# Fitting an antibody Fv to a heme-binding protein from Frankia

The surface this antibody covers on its target, a heme-binding protein from Frankia, consists of two helical stretches and the loops beside them. The heavy chain lies across the helices, while the light chain meets the end of the first helix and the neighboring loops.

Target sequence: MTVSLEDARRIIAAGERYAIHLGQPVNLAVVDHAGILVAHVRMDNARLGTVDISVDRACAARASALPSRLVNHTGGELGGGEPGDDGWFRPSSAAGSGLTGAVPLWRNGLIVGAVGVSGGPTPHDEAIARAAAAAY

Starting Fv: VH: EVQLEESGPELVKPGASVKISCKASGYTSTADLANWLRQKPGQGLEWIGWVYEDLTYYNEKFKDKATLTADTSSSIVYMHLSSLTSDDNAVYFCTRTPPTDDYTYWGEGTLLTVSS VL: DILMTQTPLSLPVSLGDQASISCRSSQSSQNSNGDYNFEWYLQKPGQSPTLLIYKVSNRASGVPDRFSGSGSGTDFTLKISRVEAEDLGVYYCFQIGPGQYTFGAGTKLEVK

Numbering runs sequentially along each chain rather than by an antibody scheme. All structures and effects on binding here are computed, not measured in a laboratory.

## Heavy CDR-H2 and the light-chain loops

The first mutant is heavy W50D, which per the model probably impairs recognition of the target severely. Heavy Trp50 rests against target Leu22, Pro123, His124 and Ala127, spanning both helices. With aspartate there is no reliable pose to inspect, but a small charged group presumably cannot replace a broad ring on this largely nonpolar patch. The tryptophan stays.

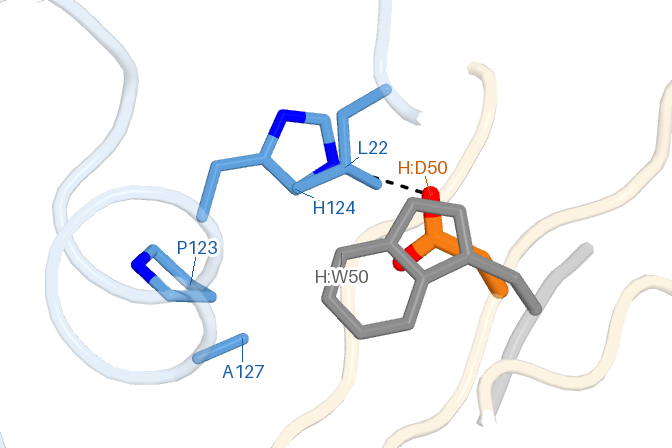
Heavy W50D, with the old side chain in gray, the new one in orange, and target Leu22, Pro123, His124 and Ala127 in blue. These views use one predicted model apiece and draw its polar contacts as dashes; a bond that most other predictions lack is treated as absent in the text.

For light Q30P in CDR-L1, the predicted result is a gain in binding over the best design so far. Glutamine and proline both just graze target Asn45, so the contacts do not explain it. Proline restricts the backbone and may steady the loop. The edit is carried forward.

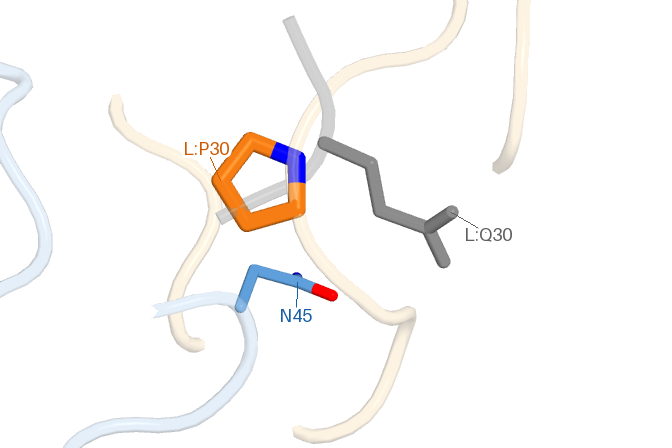
Light Q30P beside target Asn45.

With light I96K in CDR-L3, modelled binding is enhanced. Isoleucine lay against target His21 and Leu22, whereas lysine hydrogen bonds to the backbone of target Ile20 and His21 and leans on Leu22 and Gly23. Exposed carbonyls at the end of a helix are natural partners for an ammonium group, which may be the reason. Heavy Pro98, light Tyr54 and light Tyr101 also gain contacts along this helix, and the lysine is kept.

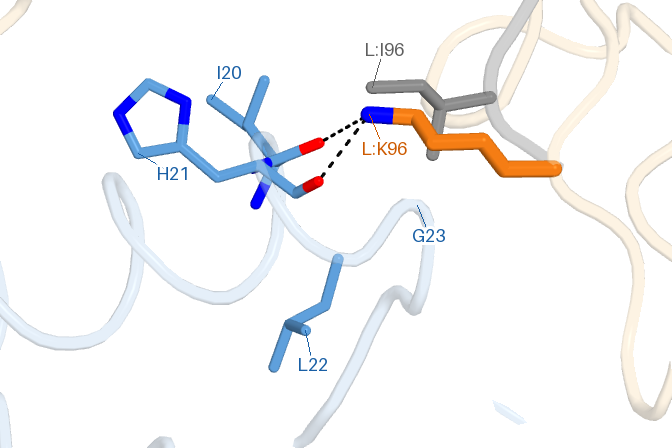
Light I96K with target Ile20, His21, Leu22 and Gly23.

Incorporating light G99S is expected to leave affinity about the same. Neither residue makes lasting contact with the target. Elsewhere, the backbone of heavy Asp101 gains a hydrogen bond to target His21, while heavy Pro98, heavy Asp102 and light Tyr101 lose contacts with target Tyr18, Arg17 and His124, respectively. The reshuffle brings no apparent benefit, and glycine remains.

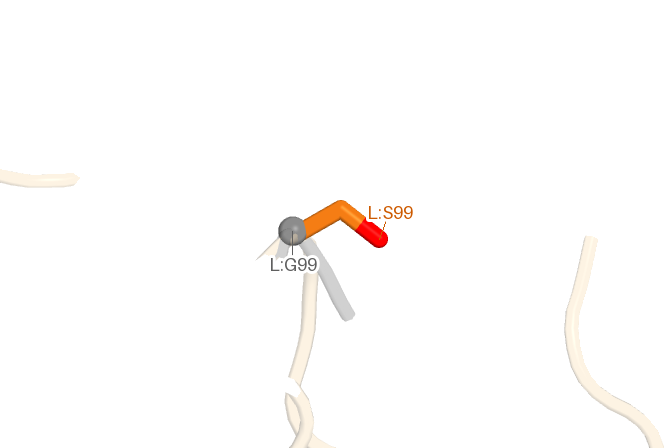
Light G99S, with no target residue near enough to draw.

Next is heavy Y52R, and the result is a far looser predicted binder than the best design so far. Heavy Tyr52 sits among target Tyr18, Ala127, Arg130 and Ala131, and hydrogen bonds to the backbone of that last alanine. The mutant cannot be placed with confidence. Losing the ring while bringing a positive charge next to target Arg130 is a plausible cause, and the edit is dropped.

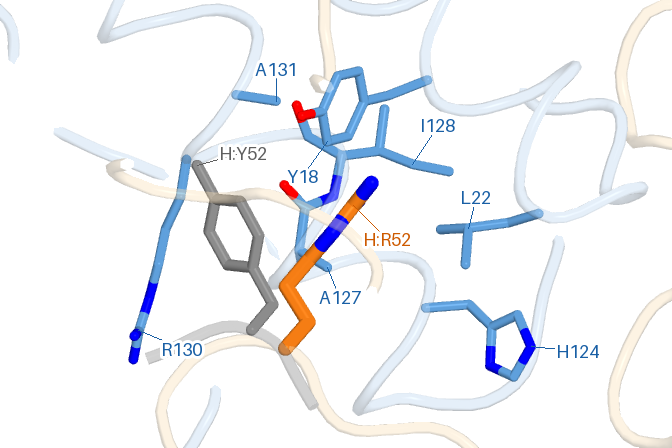
Heavy Y52R laid onto the earlier design's pose, among target residues including Tyr18, Ala127, Arg130 and Ala131.

If heavy D54E and light Y101K are introduced together, binding is predicted to weaken sharply. Heavy Asp54 forms a salt bridge with target Arg130, and light Tyr101 hydrogen bonds to target His124 and the backbone of target Leu22. No dependable pose emerges for the mutant. Replacing the tyrosine is the larger chemical change, but neither edit is tested alone, so the blame cannot be assigned. Both are discarded.

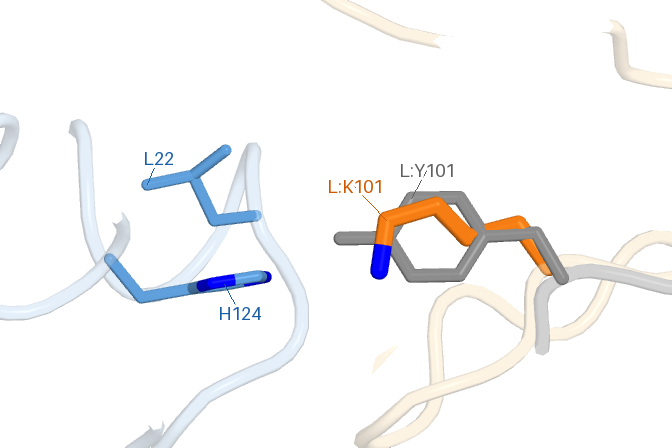
Light Y101K laid onto the earlier design's pose, with target Leu22 and His124.

## Light CDR-L1 and the end of the first helix

Heavy T97I with light N31F probably enhances recognition, according to the model. Light Asn31 had no stable contact, but phenylalanine spreads over target Ile20, Gly23, Gln24, Pro25 and Met43, a patch with plenty of nonpolar surface for a ring. Heavy Ile97 keeps the threonine's contact with target His21 and gives up its packing and backbone hydrogen bond with target Tyr18.

The pose also shifts. Light Pro30 now meets target Pro25, and its backbone hydrogen bonds to target Asn45. Light Lys96 settles against target His21 and loses its bond to target Ile20, while heavy Pro98 and light Tyr54 lose the contacts they had gained. The new ring is an appealing explanation, but the credit belongs to the pair, and both edits are carried forward.

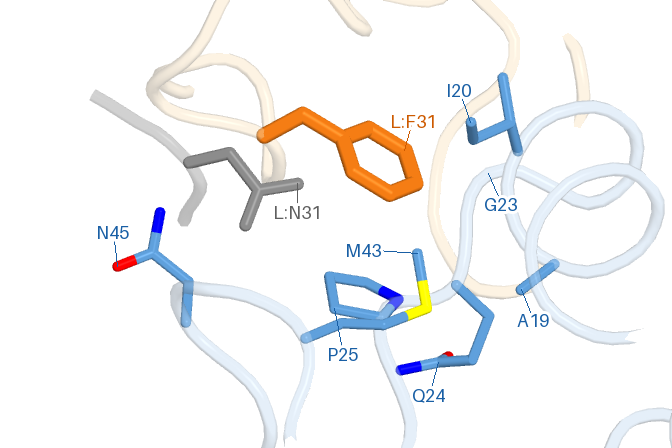
Light N31F, with the old binder laid onto the new pose, near target Ile20, Gly23, Gln24, Pro25 and Met43.

For light F31Y combined with light K96G, the computed result is a loss of binding relative to the best design so far. Tyrosine hydrogen bonds to the backbone of target Gln24 and still covers Gly23 and Pro25, but no longer Ile20 or Met43. Glycine gives up the lysine's contact with target His21, and light Tyr101 comes away from target Leu22. Reduced packing from either edit could be responsible, and neither is kept.

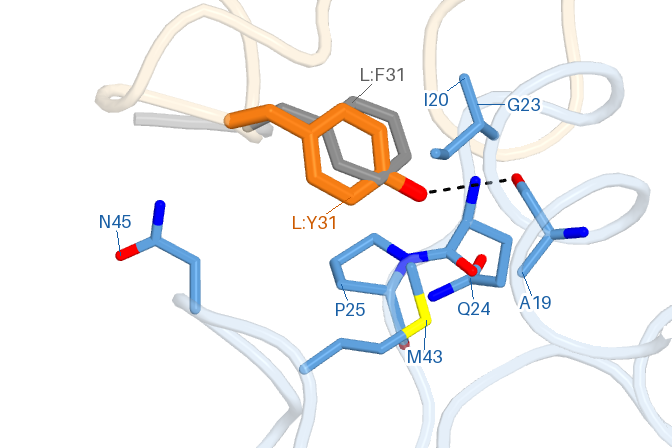
Light F31Y near target Ile20, Gly23, Gln24, Pro25 and Met43.

In the mutant with light P30L and light N33R, predicted binding is preserved. Leucine reproduces the proline's contact with target Pro25 and its backbone hydrogen bond to target Asn45. Light position 33 finds no regular partner as either asparagine or arginine. The interface seems to tolerate the pair, but the best design so far is unchanged.

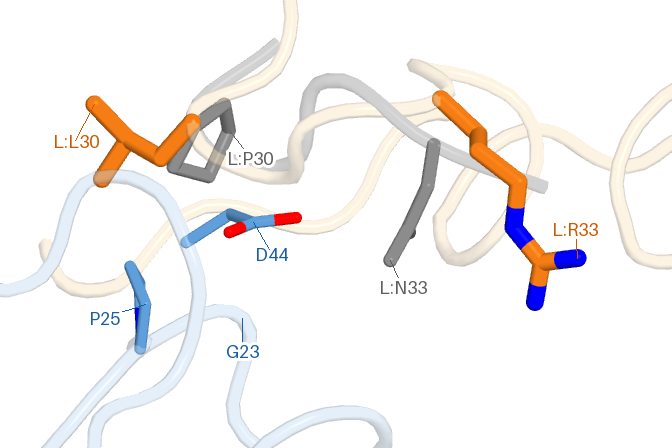
Light P30L and N33R with target Gly23, Pro25 and Asp44.

## The helical face and the rim around it

Incorporating heavy Y52L is expected to reduce affinity. In the current pose, tyrosine contacts target Tyr18, Ala127 and Arg130, and leucine reaches only the first two. Leucine is hydrophobic too, but probably fills this space less well than a flat ring. The edit is not adopted.

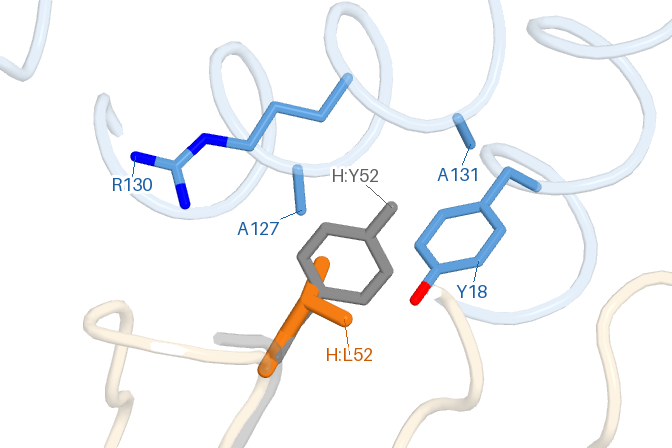
Heavy Y52L with target Tyr18, Ala127, Arg130 and Ala131.

Heavy Y52L is then evaluated with heavy D101E, giving a looser predicted binder than the best design so far. Glutamate keeps the aspartate's backbone hydrogen bond to target His21, and the backbone of heavy Ala31 gains one to target Tyr18. This time leucine touches target Arg130 as well as Tyr18 and Ala127. That suggests the quality of the fit matters beyond simply reaching the arginine, although the glutamate may have its own effect. Both edits are left behind.

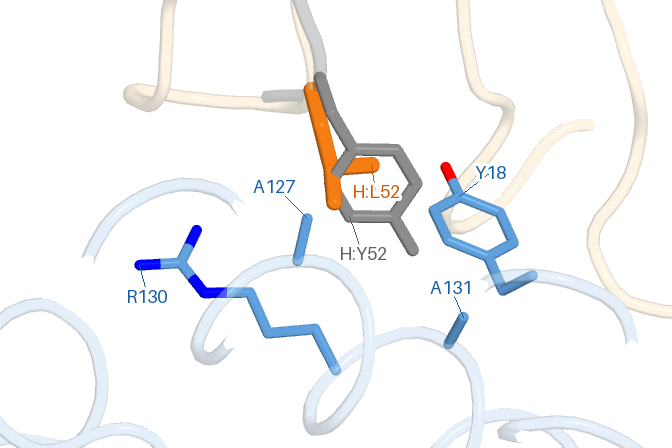
Heavy Y52L in this mutant, beside target Tyr18, Ala127, Arg130 and Ala131.

If light S32G is introduced, modelled binding stays about the same. Serine only brushes target Asp44 and Asn45, and glycine brushes Asn45 alone. Light Pro30 loses its contact with target Pro25 at no evident cost. The serine side chain appears to contribute little, but with no gain from removing it, it stays.

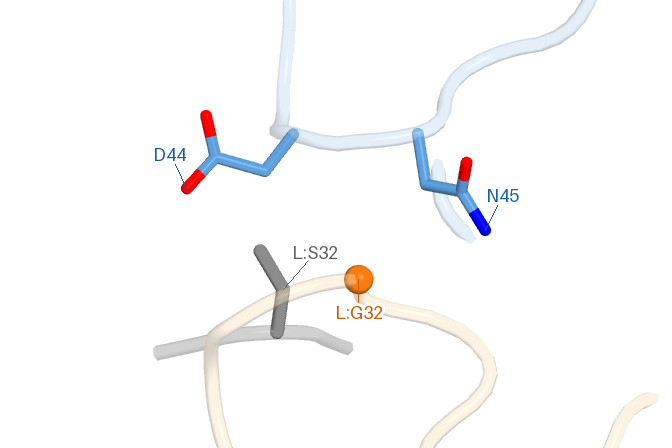
Light S32G beside target Asp44 and Asn45.

Light G97R, per the model, probably impairs recognition. Arginine, like glycine, merely skims target Leu22 and Gly23, but light Tyr101 loses its hydrogen bond to the backbone of target His21. The effect may be indirect, with glycine permitting a CDR-L3 shape that positions the tyrosine. Glycine is retained.

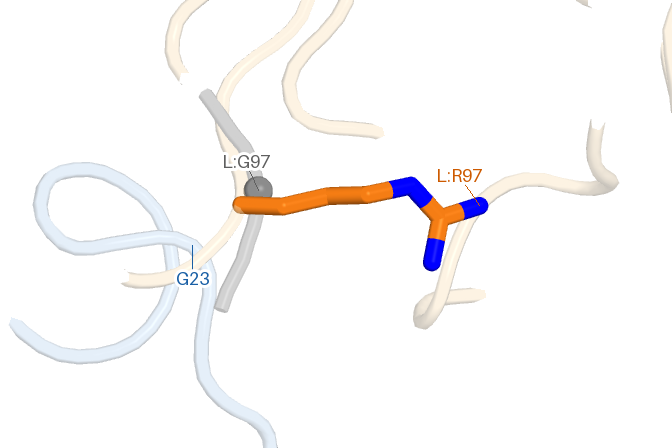
Light G97R beside target Gly23.

For heavy P99N in CDR-H3, the prediction is a loss of binding relative to the best design so far. Proline makes only glancing contact with target Arg17 and Tyr18. Asparagine hydrogen bonds to both through its backbone and adds another bond to Tyr18, so the contacts do not account for the loss. Perhaps proline's rigidity is worth more than bonds that must compete with water. The edit is dropped.

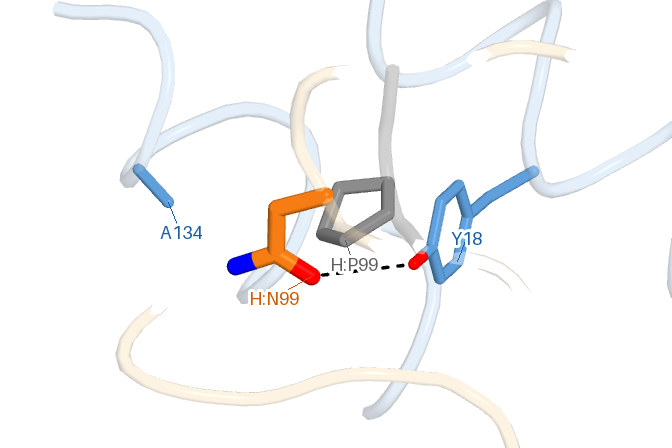
Heavy P99N with target Tyr18 and Ala134.

With heavy Y52L and light D35N together, computed binding is greatly diminished. Leucine holds on to target Ala127 alone, losing Tyr18 and Arg130. Heavy Leu33 also loses its backbone hydrogen bond to target Tyr18, and heavy Trp50 its contact with target Ala127. The drop is larger than for heavy Y52L alone, which hints at an indirect cost of light D35N in this setting, since neither residue at that position steadily touches the target. Neither edit is kept.

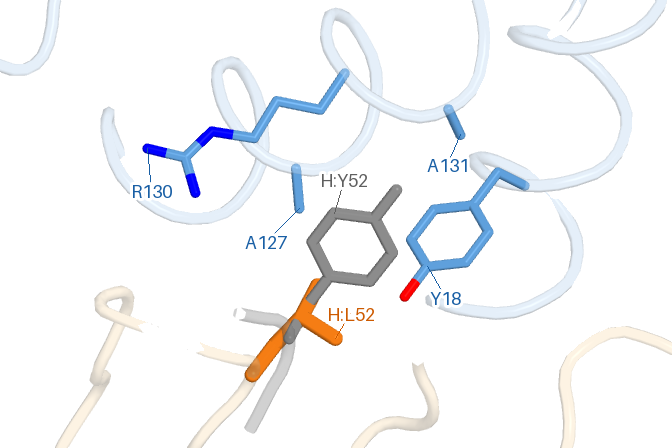
Heavy Y52L in this combination, with target Tyr18, Ala127, Arg130 and Ala131.

## The whole interface

The overall best design carries heavy T97I and light Q30P, N31F and I96K. It is predicted to bind far better than the starting Fv, and its interface is modelled with confidence.

Final Fv: VH: EVQLEESGPELVKPGASVKISCKASGYTSTADLANWLRQKPGQGLEWIGWVYEDLTYYNEKFKDKATLTADTSSSIVYMHLSSLTSDDNAVYFCTRIPPTDDYTYWGEGTLLTVSS VL: DILMTQTPLSLPVSLGDQASISCRSSQSSPFSNGDYNFEWYLQKPGQSPTLLIYKVSNRASGVPDRFSGSGSGTDFTLKISRVEAEDLGVYYCFQKGPGQYTFGAGTKLEVK

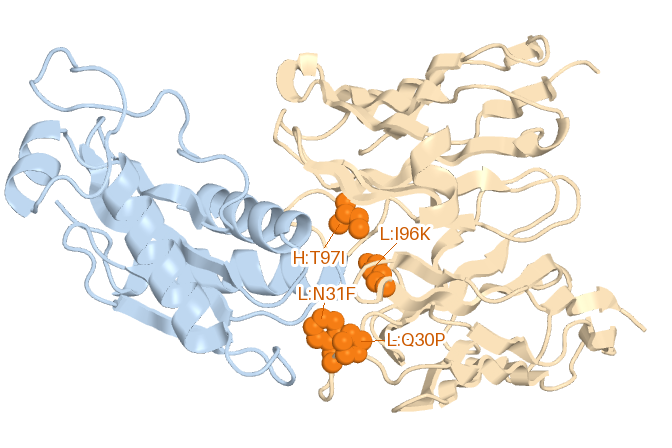
The final complex, with the target in pale blue, the binder in pale orange and the side chains that differ from the start as orange spheres.

On the helical face, the predictions favor aromatic side chains: heavy Trp50 across target Leu22, Pro123, His124 and Ala127, and heavy Tyr52 against target Tyr18, Ala127 and Arg130. Heavy Glu53 and Asp54 pair with target Arg130, and heavy Leu33, Leu55 and Tyr57 add packing, though none of these is tested on its own.

Around the end of the first helix, they favor light Lys96 beside target His21, and light Phe31 over the patch formed by target Ile20, Pro25 and Met43, the latter in combination with heavy Ile97. Light Tyr101 is worth preserving for its hydrogen bond to the target backbone. Loop shape also seems to count, with proline preferred to glutamine at light 30 and to asparagine at heavy 99, and glycine to arginine at light 97. Light positions 30, 32, 33 and 99 leave some room for variation.

The predictions argue against swapping the heavy-chain rings for charged residues, or heavy Tyr52 even for leucine. They also caution against judging an edit by its hydrogen bonds, since mutants here can gain them and still be modelled as weaker binders.